# Designing a minibinder against a Shewanella algae S24 peptidase

The target is an S24 family peptidase from Shewanella algae, possibly a single domain of the full protein.

Target sequence: MEKICLTEDQPLEWLISGNDSLKEFVTIPGLELAASAGDGSYVISEDESQGIKVTKHWLHEKGLCQKSLVMIKTVGDSMLPTIPEGASIIVDTTDKLYQREGVYAIRNGEELCVKRLRYDSFEQELNIISDNPLYPIRTVKSDKLVNVCVIGRVVKLLVDI

Its site is built mostly from strands, which offer the hydrophobic side chains of Leu31, Leu33, Tyr42, Val43, Ile44, Leu112 and Ile151. Charged residues include Asp39, Glu46, Lys67, Lys96 and Arg107.

The binder is an 84-residue protein with four helices.

Starting sequence: HSRRSAERLRAMAATLKRLARDDPAAFRQQADSVADRAIEILEEDGSEEVEALAWRLSRLFVLYGPIAERLQRAAQRVEERRRQ

The two are predicted to dock like this:
């Protein structure tokens, strides 16, 4: 997959104008999830009015494609101190390769969770880690790797004070 | 025509949003077939408008990773063909 939407296909005029196109904003849509009785969460809104604007410069710097990014509000304290309660996260939904250690949005059943994923290639085990040490680490072994659904890698944290 | 393809994708997205709220079981039952149909439309009409709608549709499947991934990969292939 291409890393960014602003790659080698940039028009010559942005080169001449000194990156003026990188000062432009794009909207990362906010997803609204609703819990259904017994069935977990579902996306009930992807309205861009519930999103956040980021600069094309930031996308270019991070090698991100705006088309794959979504903003989701987190619940709970399992990732303290890394993610404060009530924070929102921007997730790259095309970056799901947990062999790269990182913070990921994953689906547990039909609920969204945010965890640190660390893959041990020697043991062929996935460690699902809550950064809050009050929560246990879950290890998923190779012969019992359940179909852990990775939604995507968390690339930005947004906190209201 | 791109207009017709776009109208089909918008109707599919509207239907899926309604199902997610009102009948989640139907949403789950239809998810794969809707994704498959969206991919067919996208492969037949790879315009920028249709591709953008396919990306929008993929966000409705965010909790269904394999389905979202198939649609995203199709959109990426179409974009790459347009650039060549």
């Amino acid at each position: 997959m291409e890393k960014i939407c602003l790659t080698e296909d940039q028009p010559l005029e942005w080169l001449i104008s000194g990156n003026d196109s990188l000062k432009e904003f794009v909207t990362i849509p906010g997803l609204e999830l609703a819990a259904s009785a017994g069935d977990g969460s579902y996306v009930i809104s992807e309205d861009e009015s519930q999103g956040i604007k980021v600069t094309k410069h930031w996308l270019h710097e991070k090698g991100l494609c705006q088309k794959s990014l979504v903003m989701i509000k987190t619940v709970g304290d399992s990732m303290l101190p890394t993610i404060p309660e009530g924070a929102s996260i921007i997730v790259d939904t095309t970056d799901k390769l947990y062999q790269r250690e990182g913070v990921y949005a994953i689906r547990n059943g039909e609920e969204l969770c945010v965890k640190r994923l660390r893959y041990d290639s020697f043991e062929q085990e996935l460690n699902i880690i809550s950064d809050n040490p009050l929560y246990p680490i879950r290890t998923v072994k190779s012969d019992k790797l359940v179909n852990v659904c990775v939604i995507g890698r968390v690339v930005k944290l947004l906190v209201d004070i | 025509h791109s207009r017709r393809s776009a109208e089909r994708l918008r109707a599919m997205a509207a239907t899926l949003k309604r199902l997610a709220r009102d009948d989640p079981a139907a949403f789950r039952q239809q998810a794969d077939s809707v994704a498959d149909r969206a991919i067919e439309i996208l492969e037949e009409d790879g315009s920028e408008e249709v591709e953008a709608l396919a990306w929008r549709l993929s966000r409705l499947f965010v909790l269904y990773g394999p389905i979202a991934e198939r649609l995203q990969r199709a959109a990426q292939r179409v974009e790459e063909r347009r650039r060549q």

All structures and outcomes here come from computational prediction, with no measurement of binding. Each step makes several replacements in the binder and is compared with the parent, the best design so far.

## Step 1: K17F, R56M, V62T and E69D

This set is predicted to be severely damaging. In the parent, binder Lys17 and Arg56 form salt bridges with target Glu46, and binder Val62 rests on target Leu31. The variant cannot be placed reliably, so its contacts are unknown. Removing both positive charges and making position 62 more polar are plausible causes.

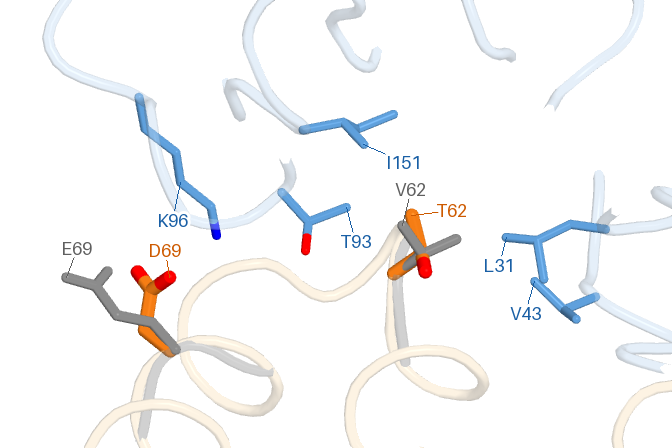
V62T and E69D, laid onto the parent's pose near target Leu31 and Lys96, with old side chains gray, new ones orange and target residues blue. Each close-up shows one of several predicted models, with close polar atoms joined by dashes; a bond that most other predictions lack is treated as absent in the text.

## Step 2: M12L, K17R, V62I and L63G

These replacements are expected to hurt. Binder Arg17 keeps the bridge to target Glu46, and Ile62 trades target Leu31 for Ile44 and Ile151. Gly63 retains the backbone hydrogen bond to target Arg107 but has no side chain to cover Ser41 and Leu112, a likely cost. Binder Pro24 and Arg28 also lose their hold on target Tyr42.

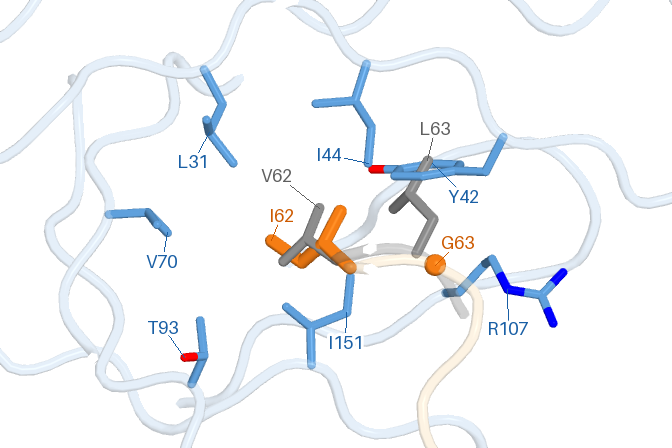
V62I and L63G, with target Leu31, Ile44, Arg107 and Ile151.

## Step 3: F27H, R59N, V62I and Y64L

The combination is predicted to strengthen binding. In binder helix 2, His27 lies against target Tyr42, which phenylalanine only grazed. Ile62, in the loop after helix 3, moves from target Leu31 to Thr93 and Ile151. Asn59 keeps target Val70 but gives up Pro29, and Leu64 makes no lasting contact. Binder Ala20 and Leu63 gain target Ile44 and Tyr42, respectively, so better packing along that strand may explain the result. This design becomes the parent.

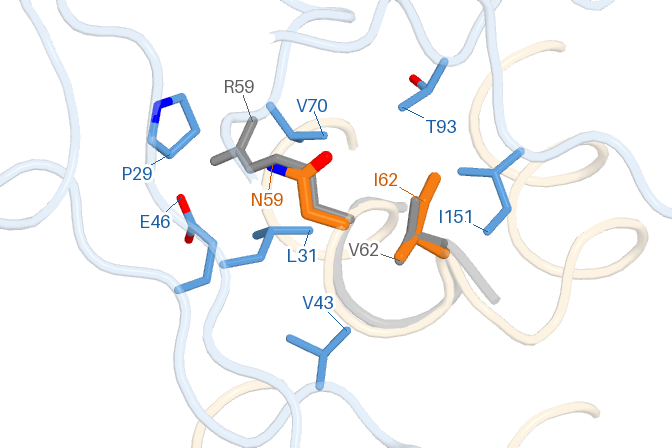
R59N and V62I, with target Pro29, Leu31, Val70, Thr93 and Ile151.

## Step 4: R28Q, E40Q, A54L and L63I

Here the prediction is a loss. Binder Gln28 gains a hydrogen bond to target Tyr42, while positions 40 and 54 stay off the interface. Ile63 holds target Ser41 and Leu112 and leans on Arg107, but loses leucine's contacts with Leu33, Tyr42 and Ile151. Branching close to the backbone may suit this spot poorly.

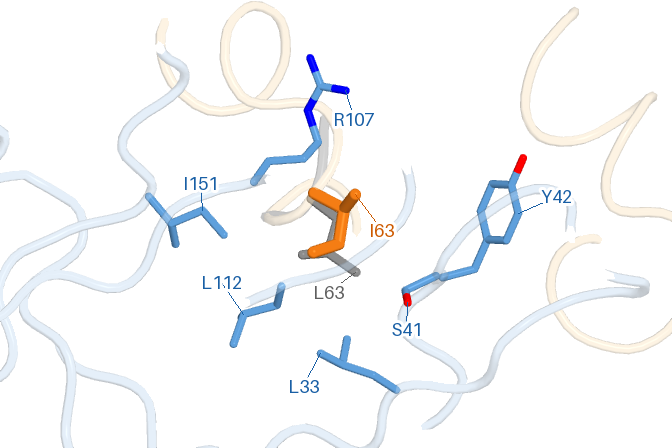
L63I, with target Leu33, Ser41, Tyr42, Leu112 and Ile151.

## Step 5: R21Q, L60V, I62L and E79K

Binding is predicted to weaken sharply. Binder Glu79 formed a salt bridge with target Lys67, and Lys79 puts a positive charge there instead, probably causing repulsion. Leu62 keeps isoleucine's partners, and positions 21 and 60 remain marginal. The binder also shifts, and its Gln72 loses a hydrogen bond to target Thr93.

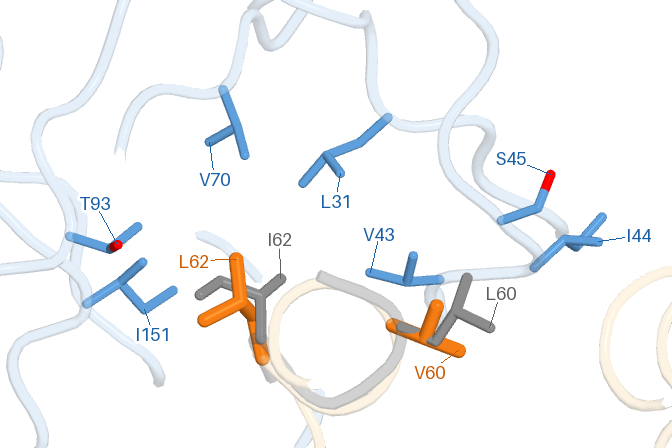
I62L and L60V, with target Val43, Thr93 and Ile151.

## Step 6: R28F, I62W and L63V

A large loss is predicted. Binder Phe28 settles against target Tyr42, and Trp62 spreads over a hydrophobic patch including target Leu31, Leu33, Ile72 and Leu112. The shorter Val63, however, loses target Leu33, Leu112 and Ile151, and the bond from binder Gln72 to target Thr93 disappears. Tryptophan may be crowding the loop despite its many contacts.

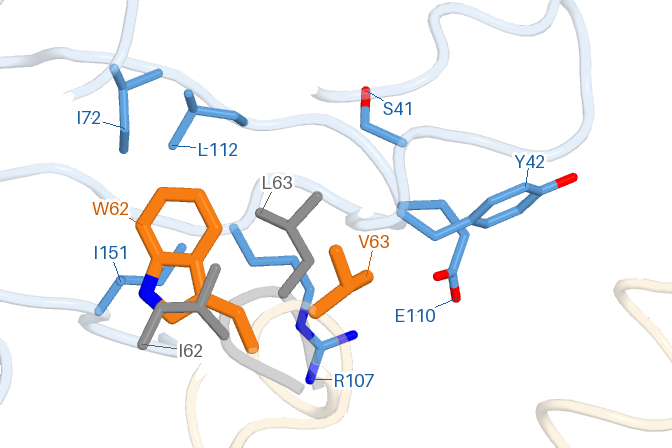
I62W and L63V, with target Ser41, Tyr42, Ile72, Leu112 and Ile151.

## Step 7: P24Y and L60F

This pair is predicted to be damaging. Binder Tyr24 meets target Ser36 and Tyr42 just as proline did, and Phe60 presses against target Val43, Ser45 and Glu46, where leucine made only glancing contact. These contacts do not explain the loss.

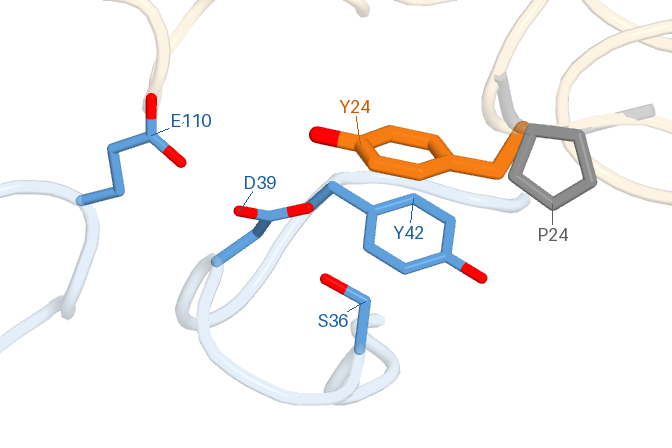
P24Y, with the parent laid onto the new pose, near target Ser36 and Tyr42.

## Step 8: K17M, A20I, R56Q and L60H

These changes are expected to hurt badly. Binder Gln56 loses arginine's salt bridges to target Glu46 and Glu48, and Met17 no longer brushes the target. Ile20 loses alanine's contact with target Ile44, which His60 now touches in a shifted pose. As in step 1, removing positive charge beside an acidic patch is a reasonable suspect.

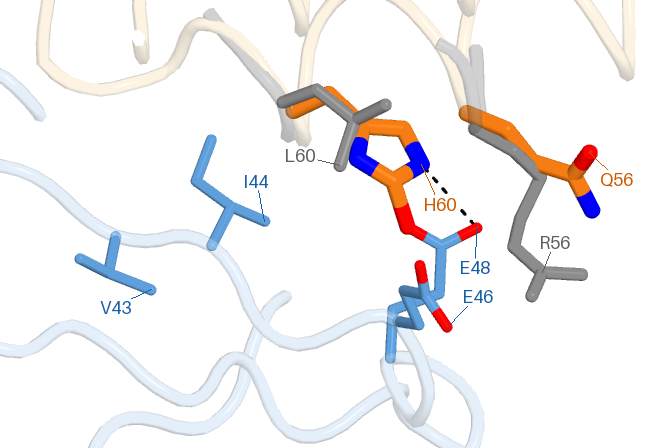
R56Q and L60H, with target Ile44, Glu46 and Glu48.

## Step 9: H1S, A13I, K17R and N59R

The set is predicted to be tolerated, with essentially no change. Binder positions 1 and 13 stay clear of the target, and Arg17 skims it as lysine did. Arg59 keeps target Val70, adds Pro29 and Glu46, and hydrogen-bonds to the backbone of Lys67. The extra contacts bring no net advantage, so the step 3 parent stays.

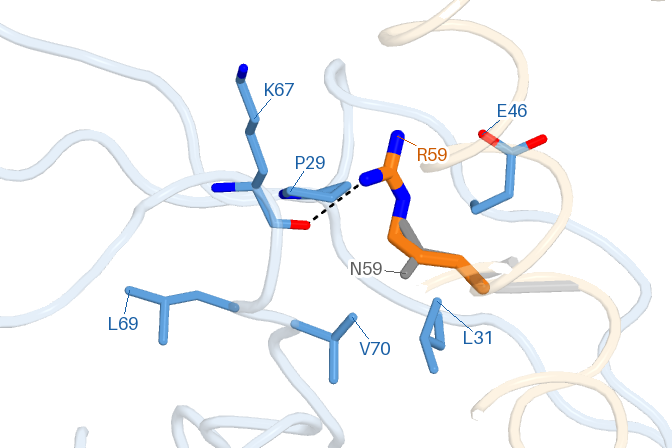
N59R, with target Pro29, Glu46, Lys67 and Val70.

## Step 10: D32S and L63M

This pair is predicted to be advantageous. Binder Met63 keeps target Leu33, Ser41 and Leu112 and the backbone bond to Arg107. It gives up Tyr42 and Ile151 to lie along Arg107 and Glu111, a reach that its flexible, unbranched chain may allow. Binder Lys17 gains target Ile44, and Ile62 exchanges target Thr93 for Val43. Position 32 touches nothing steadily, though an indirect contribution is possible. Both replacements are carried forward.

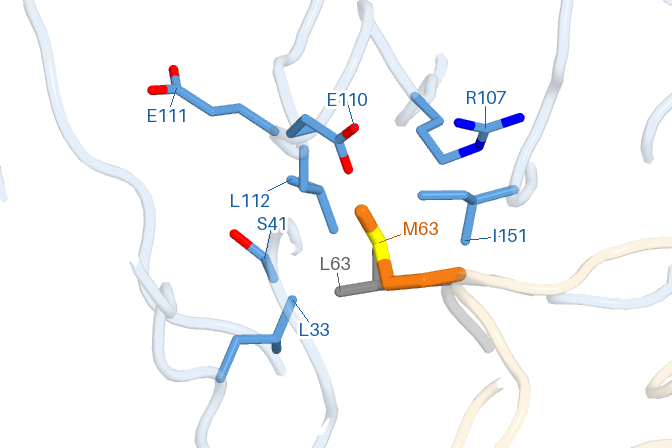
L63M, with target Leu33, Ser41, Arg107, Glu111 and Leu112.

## Step 11: A6E, A13I, K17R and E69D

Weaker binding is predicted. Binder Arg17 swaps packing against target Ile44 for a salt bridge to Glu46, which Ile13 just reaches. The shorter Asp69 still pairs with target Lys96 but no longer lies along it, and Glu6 is off the interface. Lost packing may matter, although A13I and K17R were part of a tolerated set on the previous parent.

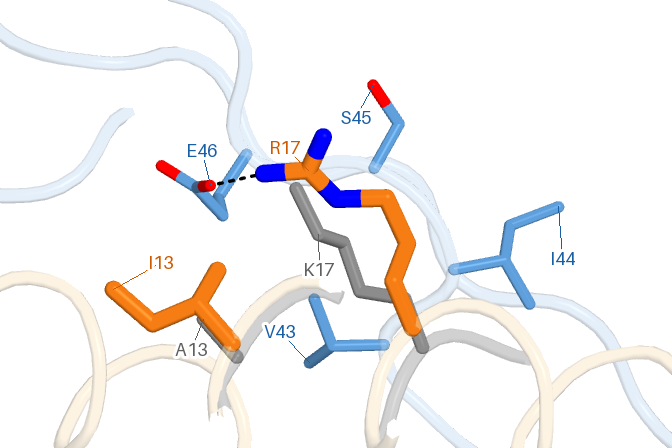
K17R and A13I, with target Ile44 and Glu46.

## Step 12: A20E and R21N

The pair is predicted to be highly damaging. In helix 1 of the parent, Ala20 and Arg21 both rest against target Ile44, and Arg21 hydrogen-bonds to its backbone. Glu20 brings a charge to this hydrophobic spot and makes only slight contact, while Asn21 seems too short to reach. Binder Lys17 also loses target Ile44, and Leu60 and Ile62 lose target Val43, suggesting that the grip on this strand loosens.

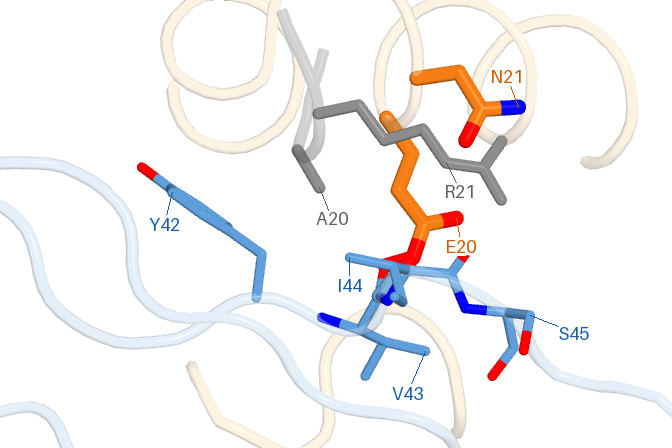
A20E and R21N, with target Val43 and Ile44.

## Step 13: A20W, E51D and E69K

The prediction is a steep loss. Binder Trp20 lies against target Tyr42 in place of Ile44, perhaps for lack of room. Asp51 preserves the bridge to target Lys67, but the charge reversal at 69 removes the one to Lys96. Elsewhere, binder Lys17, Pro24 and Met63 lose target Ile44, Asp39 and Leu33, respectively.

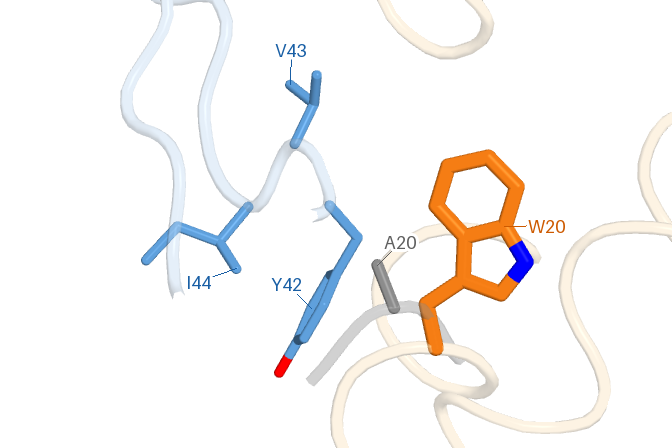
A20W, with target Tyr42, Val43 and Ile44.

## Step 14: P24N, I62M, M63H and Q72S

These replacements are expected to hurt severely. They alter the binder residues that covered target Tyr42, Leu31 and Leu112 and that hydrogen-bonded to Thr93. No dependable pose emerges. Polar histidine may be a poor substitute at the largely hydrophobic position 63, but the blame cannot be assigned.

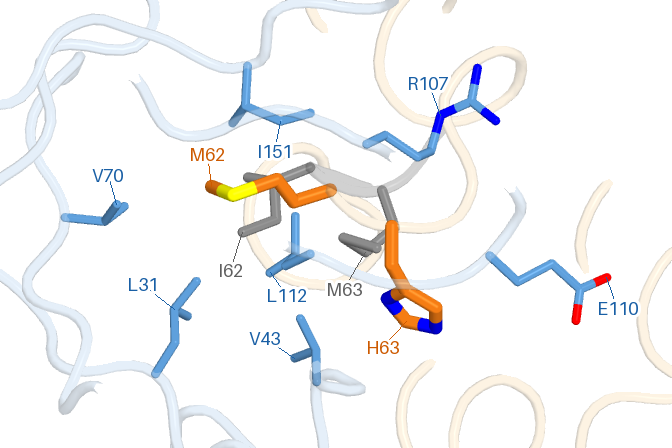
M63H and I62M, with target Leu31, Val43, Arg107 and Leu112.

## Step 15: L64D, G65P and V78A

This set is expected to help. At the start of binder helix 4, Gly65 only brushed target Lys96, whereas the Pro65 ring sits against target Cys149, Val150 and Ile151. Proline may also stiffen the junction with the loop. Asp64 lightly touches the oppositely charged target Arg107, and Ala78 is off the interface. The gain comes even though binder Glu69 loses its bridge to target Lys96. This design becomes the parent.

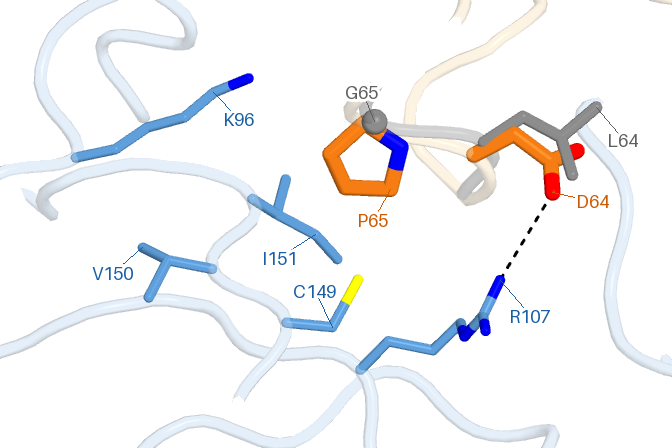
G65P and L64D, with target Arg107, Cys149, Val150 and Ile151.

## Step 16: K17Y, A25S and Q72M

Binding is predicted to weaken greatly. Binder Tyr17 extends lysine's contact with target Ile44 along Val43 to Glu46 and hydrogen-bonds to the latter, while Ser25 grazes target Asp39. Met72 cannot keep glutamine's hydrogen bond to target Thr93, and binder Leu60 loses target Glu46. The missing bond or the lost positive charge may outweigh the new packing.

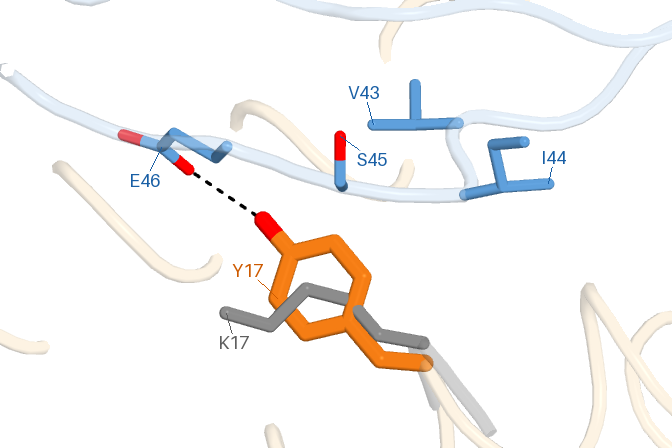
K17Y, with target Val43, Ile44, Ser45 and Glu46.

## The final design

The best design comes from step 15 and carries F27H, D32S, R59N, V62I, L63M, Y64D (by way of leucine), G65P and V78A. It is predicted to bind far better than the start, with a confidently modelled interface.

Final sequence: HSRRSAERLRAMAATLKRLARDDPAAHRQQASSVADRAIEILEEDGSEEVEALAWRLSNLFIMDPPIAERLQRAAQRAEERRRQ

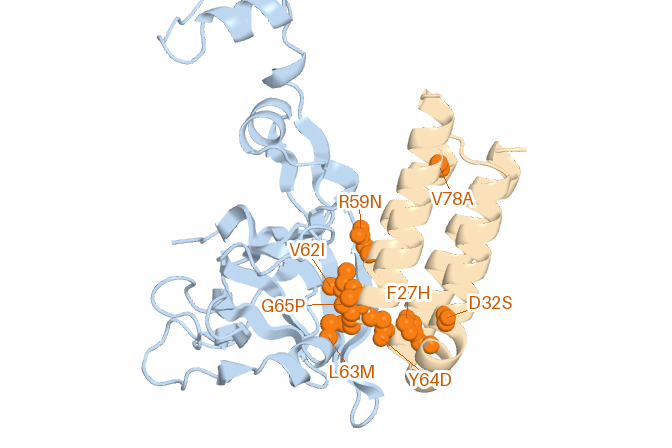
The final complex, with the target pale blue, the binder pale orange and side chains that differ from the start as orange spheres.

## What this target wants from a binder

Because replacements always came in groups, preferences at single positions are inferences. The predictions favor a hydrophobic center supplied by the binder's loop and the start of helix 4. That means a mid-sized isoleucine at 62 against target Leu31 and Val43, methionine at 63 against Leu33 and Leu112 with its backbone bonded to Arg107, and proline at 65 against Cys149 to Ile151.

Along target Tyr42 and Ile44, they favor a small Ala20, a long Arg21 that reaches the backbone, and Pro24 and His27 beside the tyrosine ring. Polar partners complete the interface: binder Arg28 for target Asp39, Arg56 for Glu46 and Glu48, Glu51 for Lys67, and Gln72 for Thr93. Binder Trp55 lies against target Lys67, Ser68 and Thr94 and was never varied.

Predicted losses accompany bulky or charged residues at binder position 20, glycine, histidine or β-branched residues at 63, removal of the positive charges at 17 and 56, and lysine placed near target Lys67 or Lys96. The large aromatics tried at 17, 60 and 62 all add contacts yet belong to designs with weaker predicted binding, so the predictions favor side chains matched to the site in size and charge over those that simply touch more of it.